User: The target is ABC-three component system middle component 7, from Acinetobacter.

Target sequence: MITPNKTIPLKSSVIYKCIYILEKDFESIYLVDLYRDIISKFDGVDEFLYSIDVLFLLNLVDVDFELGKISRC

Starting minibinder: MTKKQIERLYYLADIPEEELDEYLEEIAKEIIKVLAKEFGFSDEEKINMIKKMSKKDRKKFRKELKELKKIIEENQ

This is the structural model for those sequences.
Amino acid sequence: MITPNKTIPLKSSVIYKCIYILEKDFESIYLVDLYRDIISKFDGVDEFLYSIDVLFLLNLVDVDFELGKISRC
Amino acid sequence: MTKKQIERLYYLADIPEEELDEYLEEIAKEIIKVLAKEFGFSDEEKINMIKKMSKKDRKKFRKELKELKKIIEENQ
């Protein structure tokens, strides 16, 4: 949907990192398990946190902070 | 994207930068709590995670939100 341009490299794009999460095959998964599975695609925990943050703000995922589970909306 | 998700995107693209920063920081703190239960992040590590994402990633997110809004508008 959003294409990268010369001022935003593809691998560092917020949208690209969010797509990595959305492409994973889950309906609901523990956030810790998602982290362990996918963290190698990210430049540190802060980038993973930011990507989840963005997805939650956009209502693309739902997070149950008590259970530590993330679900597709 | 659903209609609700598009409306949410439009809302987030148009609010003041300071308000968007508050949303991002508050949610990040909650996510950090979840991960810290398993991985045991120190208070210093938690603070550094928030600090790193608040300046650079905020500008990137806001820019990408506005670009996405523009693309959606052009296709409507």

All structures and effects on binding are computed, not measured. What does the first step, R8V in the binder, do?

Expert: It is predicted to weaken binding greatly, so the starting design remains the parent. In helix 1, R8 hydrogen-bonds to the backbone of target L57 and rests against L58. Valine's short side chain cannot make that bond, which may be the cause, though the variant cannot be placed reliably on the target.

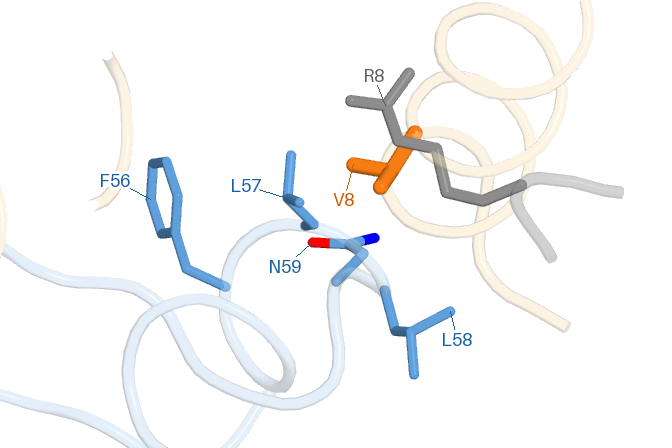
R8V overlaid on the parent's pose near target L57 and L58, with the old side chain gray, the new one orange and target residues blue. Here and below, any dashes link polar atoms that lie close in one sampled model; only those that persist from model to model count as bonds in the text.

User: What about I27T, in helix 2?

Expert: This mutation is predicted to strengthen binding, and it enters the parent. Threonine keeps isoleucine's contacts with target D53 and F56 but lets go of L57. A smaller, more polar side chain may be a better neighbor for the charged D53. Nearby packing also rearranges, with binder A28 and M53 now meeting target L49.

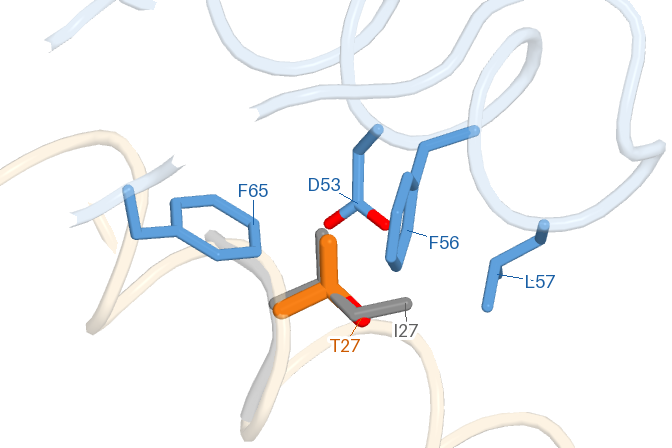
I27T beside target D53, F56 and L57.

User: And E38D, F41E and D57K together?

Expert: Predicted binding is far weaker, and the parent stays. Its E38 forms a salt bridge with target R36, its loop residue F41 grazes target V45, and its D57 meets target Y50. Shortening E38 could strain the bridge, and F41E swaps a hydrophobic ring for a charge. With no dependable model of this complex, none of the three can be singled out.

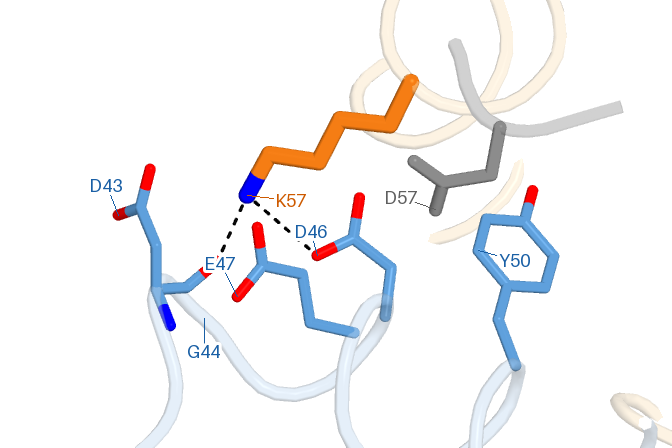
D57K near target D46, E47 and Y50.

User: How does A28S fare?

Expert: It is predicted to weaken binding and is dropped. In helix 2, A28 touches target L49 and has a backbone hydrogen bond to target D53. Serine adds a side-chain bond to D53 but loses L49. The new bond probably does not repay the lost nonpolar contact and the cost of taking a hydroxyl out of water.

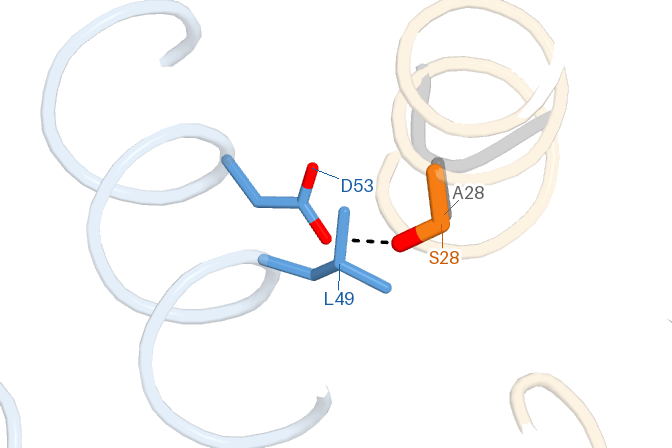
A28S with target L49 and D53.

User: What comes of L9F, I31V and K37A?

Expert: The set weakens predicted binding, so it is not kept. F9 meets target L58 as leucine does. In helix 2, V31 keeps target L49 and gains F65 but loses I52 and D53, while A37 gives up a faint touch on target E66. Valine may underfill its hydrophobic site, although this step does not isolate it.

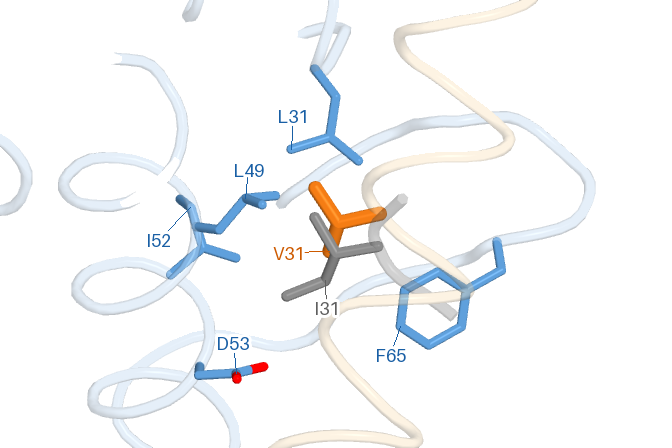
I31V among target L49, I52, D53 and F65.

User: And Q5E, R8E and I32E?

Expert: These are predicted to weaken binding severely, leaving the parent unchanged. Binder Q5 and R8 hydrogen-bond to the target backbone at N59 and L57, and binder I32 lies against target L49. Glutamate's charged side chain neither donates hydrogen bonds nor suits a leucine neighbor. That is only a plausible reading, since the variant's placement is uncertain.

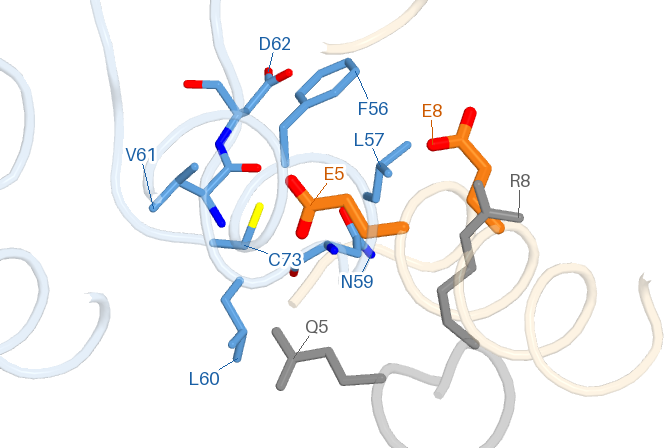
Q5E and R8E overlaid on the parent's pose near target L57, N59 and L60.

User: What does E38Q do alone?

Expert: Binding is predicted to weaken, so E38 stays. Glutamine still touches target V32 from helix 2, but the salt bridge to target R36 disappears. Because the two side chains are nearly the same size, charge is likely what matters here.

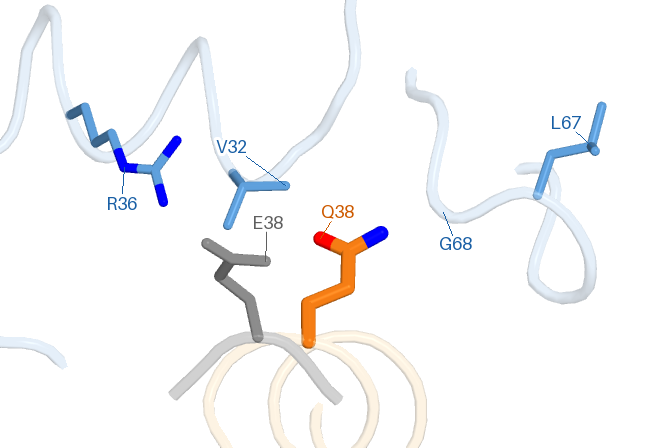
E38Q beside target V32 and R36.

User: What about E67K, in helix 4?

Expert: The prediction is weaker binding, and the mutation is discarded. Neither side chain holds a lasting contact with the target, so the local contacts do not explain it. The binder does shift, and its E38 loses its packing against target R36, which hints at an indirect effect.

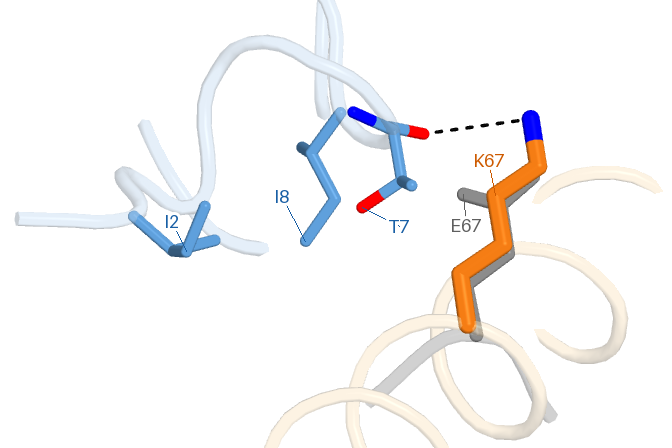
E67K with target I2, T7 and I8.

User: How do Q5M and L68I fare?

Expert: They are predicted to weaken binding sharply, and neither is kept. M5 still touches target L60 but loses both the contact and the backbone hydrogen bond with target N59. In helix 4, I68 sits more firmly against target I15 than leucine does. The missing bond is the likelier cause, though the two mutations are not separated.

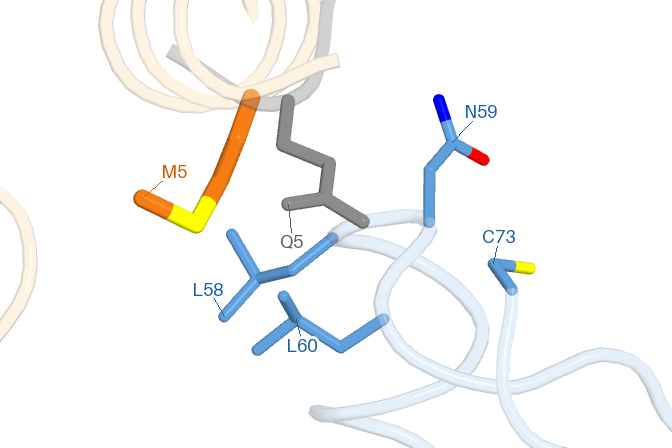
Q5M near target N59 and L60.

User: What happens with I31L?

Expert: Predicted binding strengthens, making this the new parent. Binder L31 retains target L49, I52 and D53 and also reaches F65, while binder L35 picks up target V32 and L49. Leucine has the same volume as isoleucine but branches farther from the backbone, a shape that seems to fit this largely hydrophobic site better.

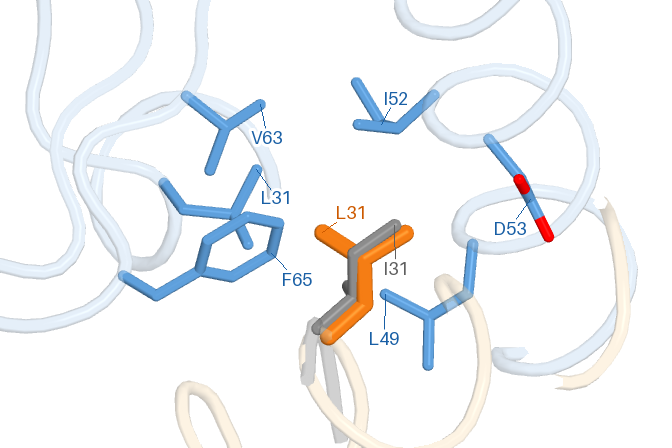
I31L among target L49, I52, D53 and F65.

User: And A28F with F61L?

Expert: The pair is predicted to strengthen binding, and both carry forward. F28 keeps the backbone bond to target D53 and lays its ring against D46, L49 and Y50. In helix 4, L61 holds the same target partners as phenylalanine, V14 and V54, and binder L65 gains target L58. The added surface at position 28 is a plausible cause, but either mutation could contribute.

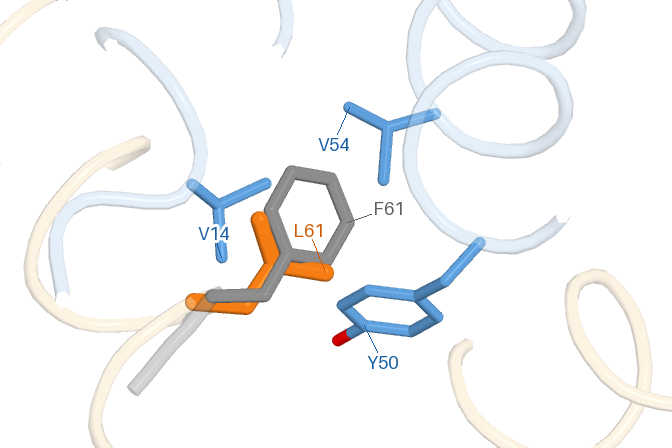
F61L beside target V14, Y50 and V54.

User: What about T27G, F28A and L61F?

Expert: This step weakens predicted binding, so the parent stands. G27 loses target F56 and only brushes D53, and A28 gives up the ring's contacts with target D46, L49 and Y50. F61 adds target I15, apparently too little to compensate. Glycine may also make helix 2 less stable.

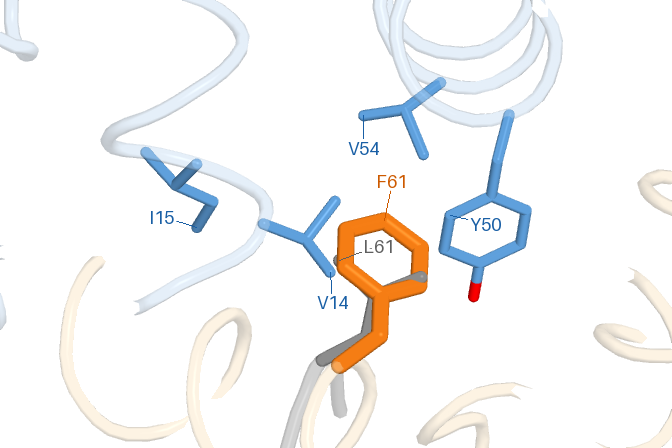
L61F near target V14, I15 and V54.

User: What does L9V do?

Expert: Predicted binding is essentially unchanged, and the parent keeps L9. Valine touches target L58 just as leucine does, which suggests that a smaller hydrophobic side chain is enough at this spot in helix 1.

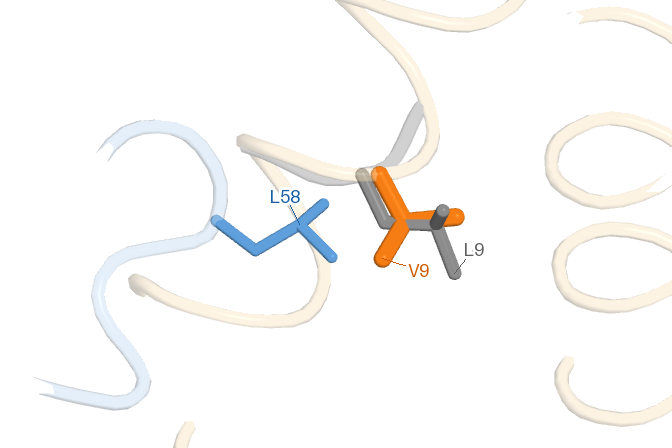
L9V beside target L58.

User: And L31Y with R58K?

Expert: Much weaker binding is predicted, and both are dropped. Y31 has the same target neighbors as the parent's leucine: L49, I52, D53, V63 and F65. Binder position 58 only skims target Y50 with either residue. These contacts explain little, but the bulkier, polar-tipped tyrosine may crowd the site, which would fit binder F28 losing target Y50.

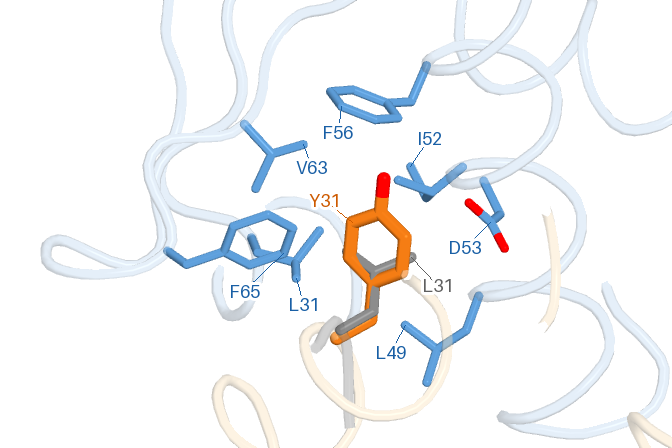
L31Y among target L49, I52, D53, V63 and F65.

User: How about L31I and E64I?

Expert: Together they are predicted to weaken binding greatly, so the parent holds. I31 loses target V63 and undoes an earlier favorable mutation. In helix 4, E64 hydrogen-bonds to the backbone of target V14 and I15 and touches S13, whereas I64 only rests against I15. Isoleucine's side chain cannot accept hydrogen bonds from backbone amides, so both mutations probably cost something.

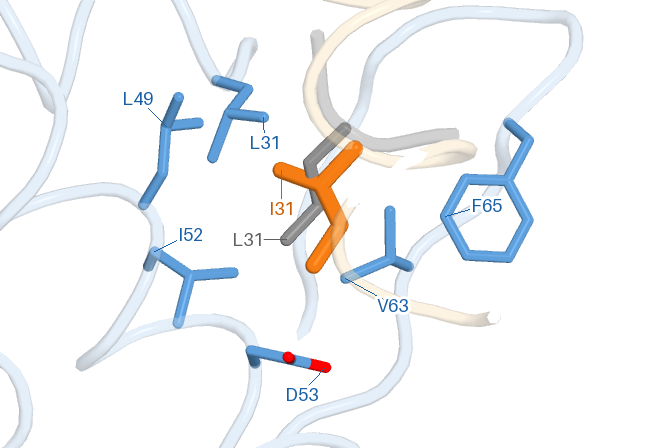
L31I with target I52, V63 and F65.

User: What comes of T2S, A36D and D57K?

Expert: They strengthen predicted binding, and all three join the parent. Binder positions 2 and 36 make no persistent target contact before or after. D57 has none in the outgoing parent either, but K57, in helix 4, forms a salt bridge with target D46 and lies against Y50. That charge pairing is the likeliest explanation, though it is not isolated. It also suggests that the earlier loss involving D57K comes from its companion mutations or the different parent.

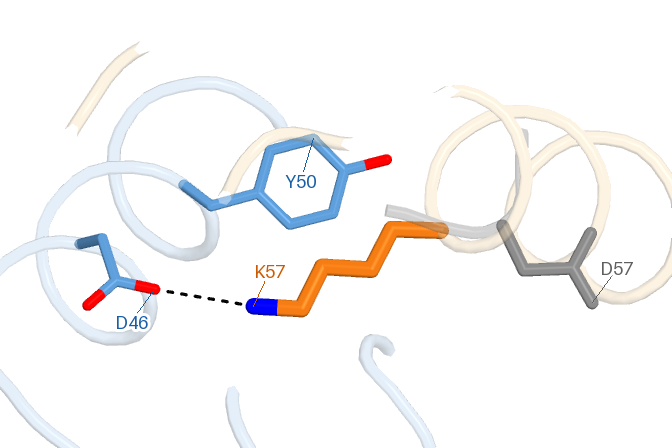
D57K beside target D46 and Y50.

User: What about L9F, L24I and V34Y?

Expert: Predicted binding weakens steeply, and none is retained. F9 still meets target L58, and I24 still meets target Y50 and L57. In helix 2, Y34 gains target L67 and a hydrogen bond to the backbone of F65, but loses valine's contact with target L31. The binder's own L31 also parts from target L49 and V63. The large ring may push the helix off its hydrophobic seat, though the other mutations could share the blame.

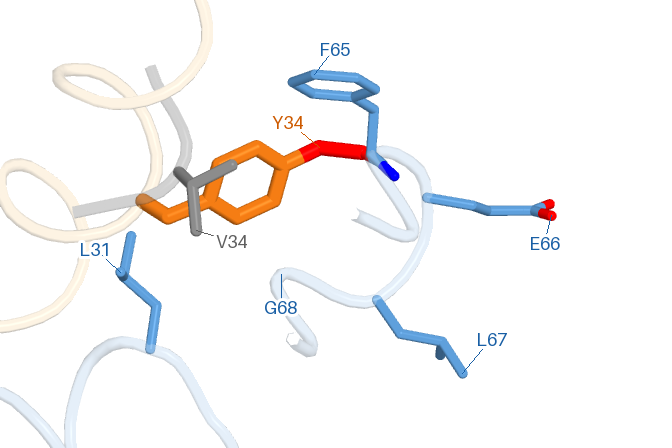
V34Y near target L31, F65, L67 and G68.

User: And F28Q with L31W?

Expert: This pair is predicted to weaken binding by a wide margin and is not adopted. Q28 only grazes target Y50 and D53, giving up the ring's broad contact. W31 keeps leucine's partners and adds target L31 and I70, yet binder L12 loses target L58, and binder K37 loses its bond to the backbone of target E66. Lost packing at position 28 and excess bulk at 31 may both contribute.

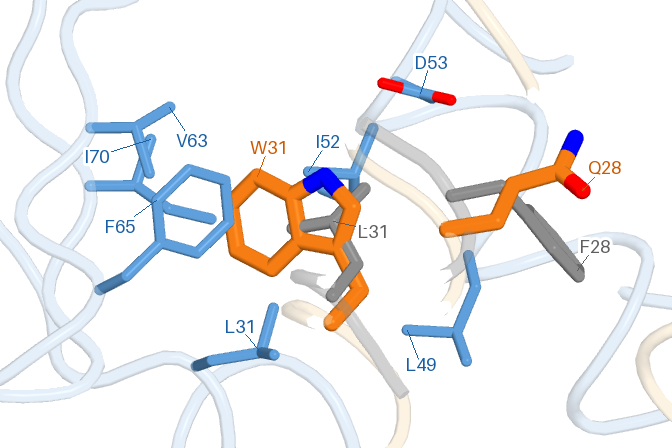
L31W and F28Q with target L31, L49, D53, F65 and I70.

User: Which design is best overall?

Expert: It is the current parent, carrying T2S, I27T, A28F, I31L, A36D, D57K and F61L. It is predicted to bind far more strongly than the starting design, and its interface is modelled with confidence.

Final sequence: MSKKQIERLYYLADIPEEELDEYLEETFKELIKVLDKEFGFSDEEKINMIKKMSKKKRKKLRKELKELKKIIEENQ

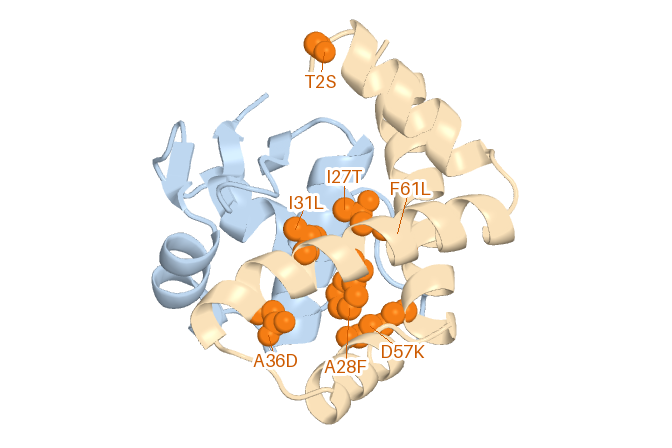
The final complex, with the target pale blue, the binder pale orange and the side chains that differ from the start as orange spheres.

User: What does this target want from a binder?

Expert: The predictions favor a closely fitted hydrophobic face on helix 2, set against target L49, Y50, I52, F56 and F65. Leucine is the preferred residue among those tried at binder position 31, and threonine beats isoleucine at 27, each supported by a single mutation. An aromatic ring at 28 and leucine at 61 are favored as a pair. Binder V34 and L35 extend the face to target L31, while position 9 accepts leucine or valine against target L58.

Around that face, the predictions favor matched polar groups. Binder Q5 and R8 donate hydrogen bonds to the target backbone at N59 and L57, and binder E64 accepts them from target V14 and I15. An acid at binder position 38 pairs with target R36, and a lysine at 57 with target D46. Of these, only R8 and E38 are tested alone.

The predictions argue against removing those polar partners, placing serine or glutamine at 28 and, judging from combined mutations, putting large aromatics at 31 or 34. They also disfavor E67K, even though that position lies outside the steady interface.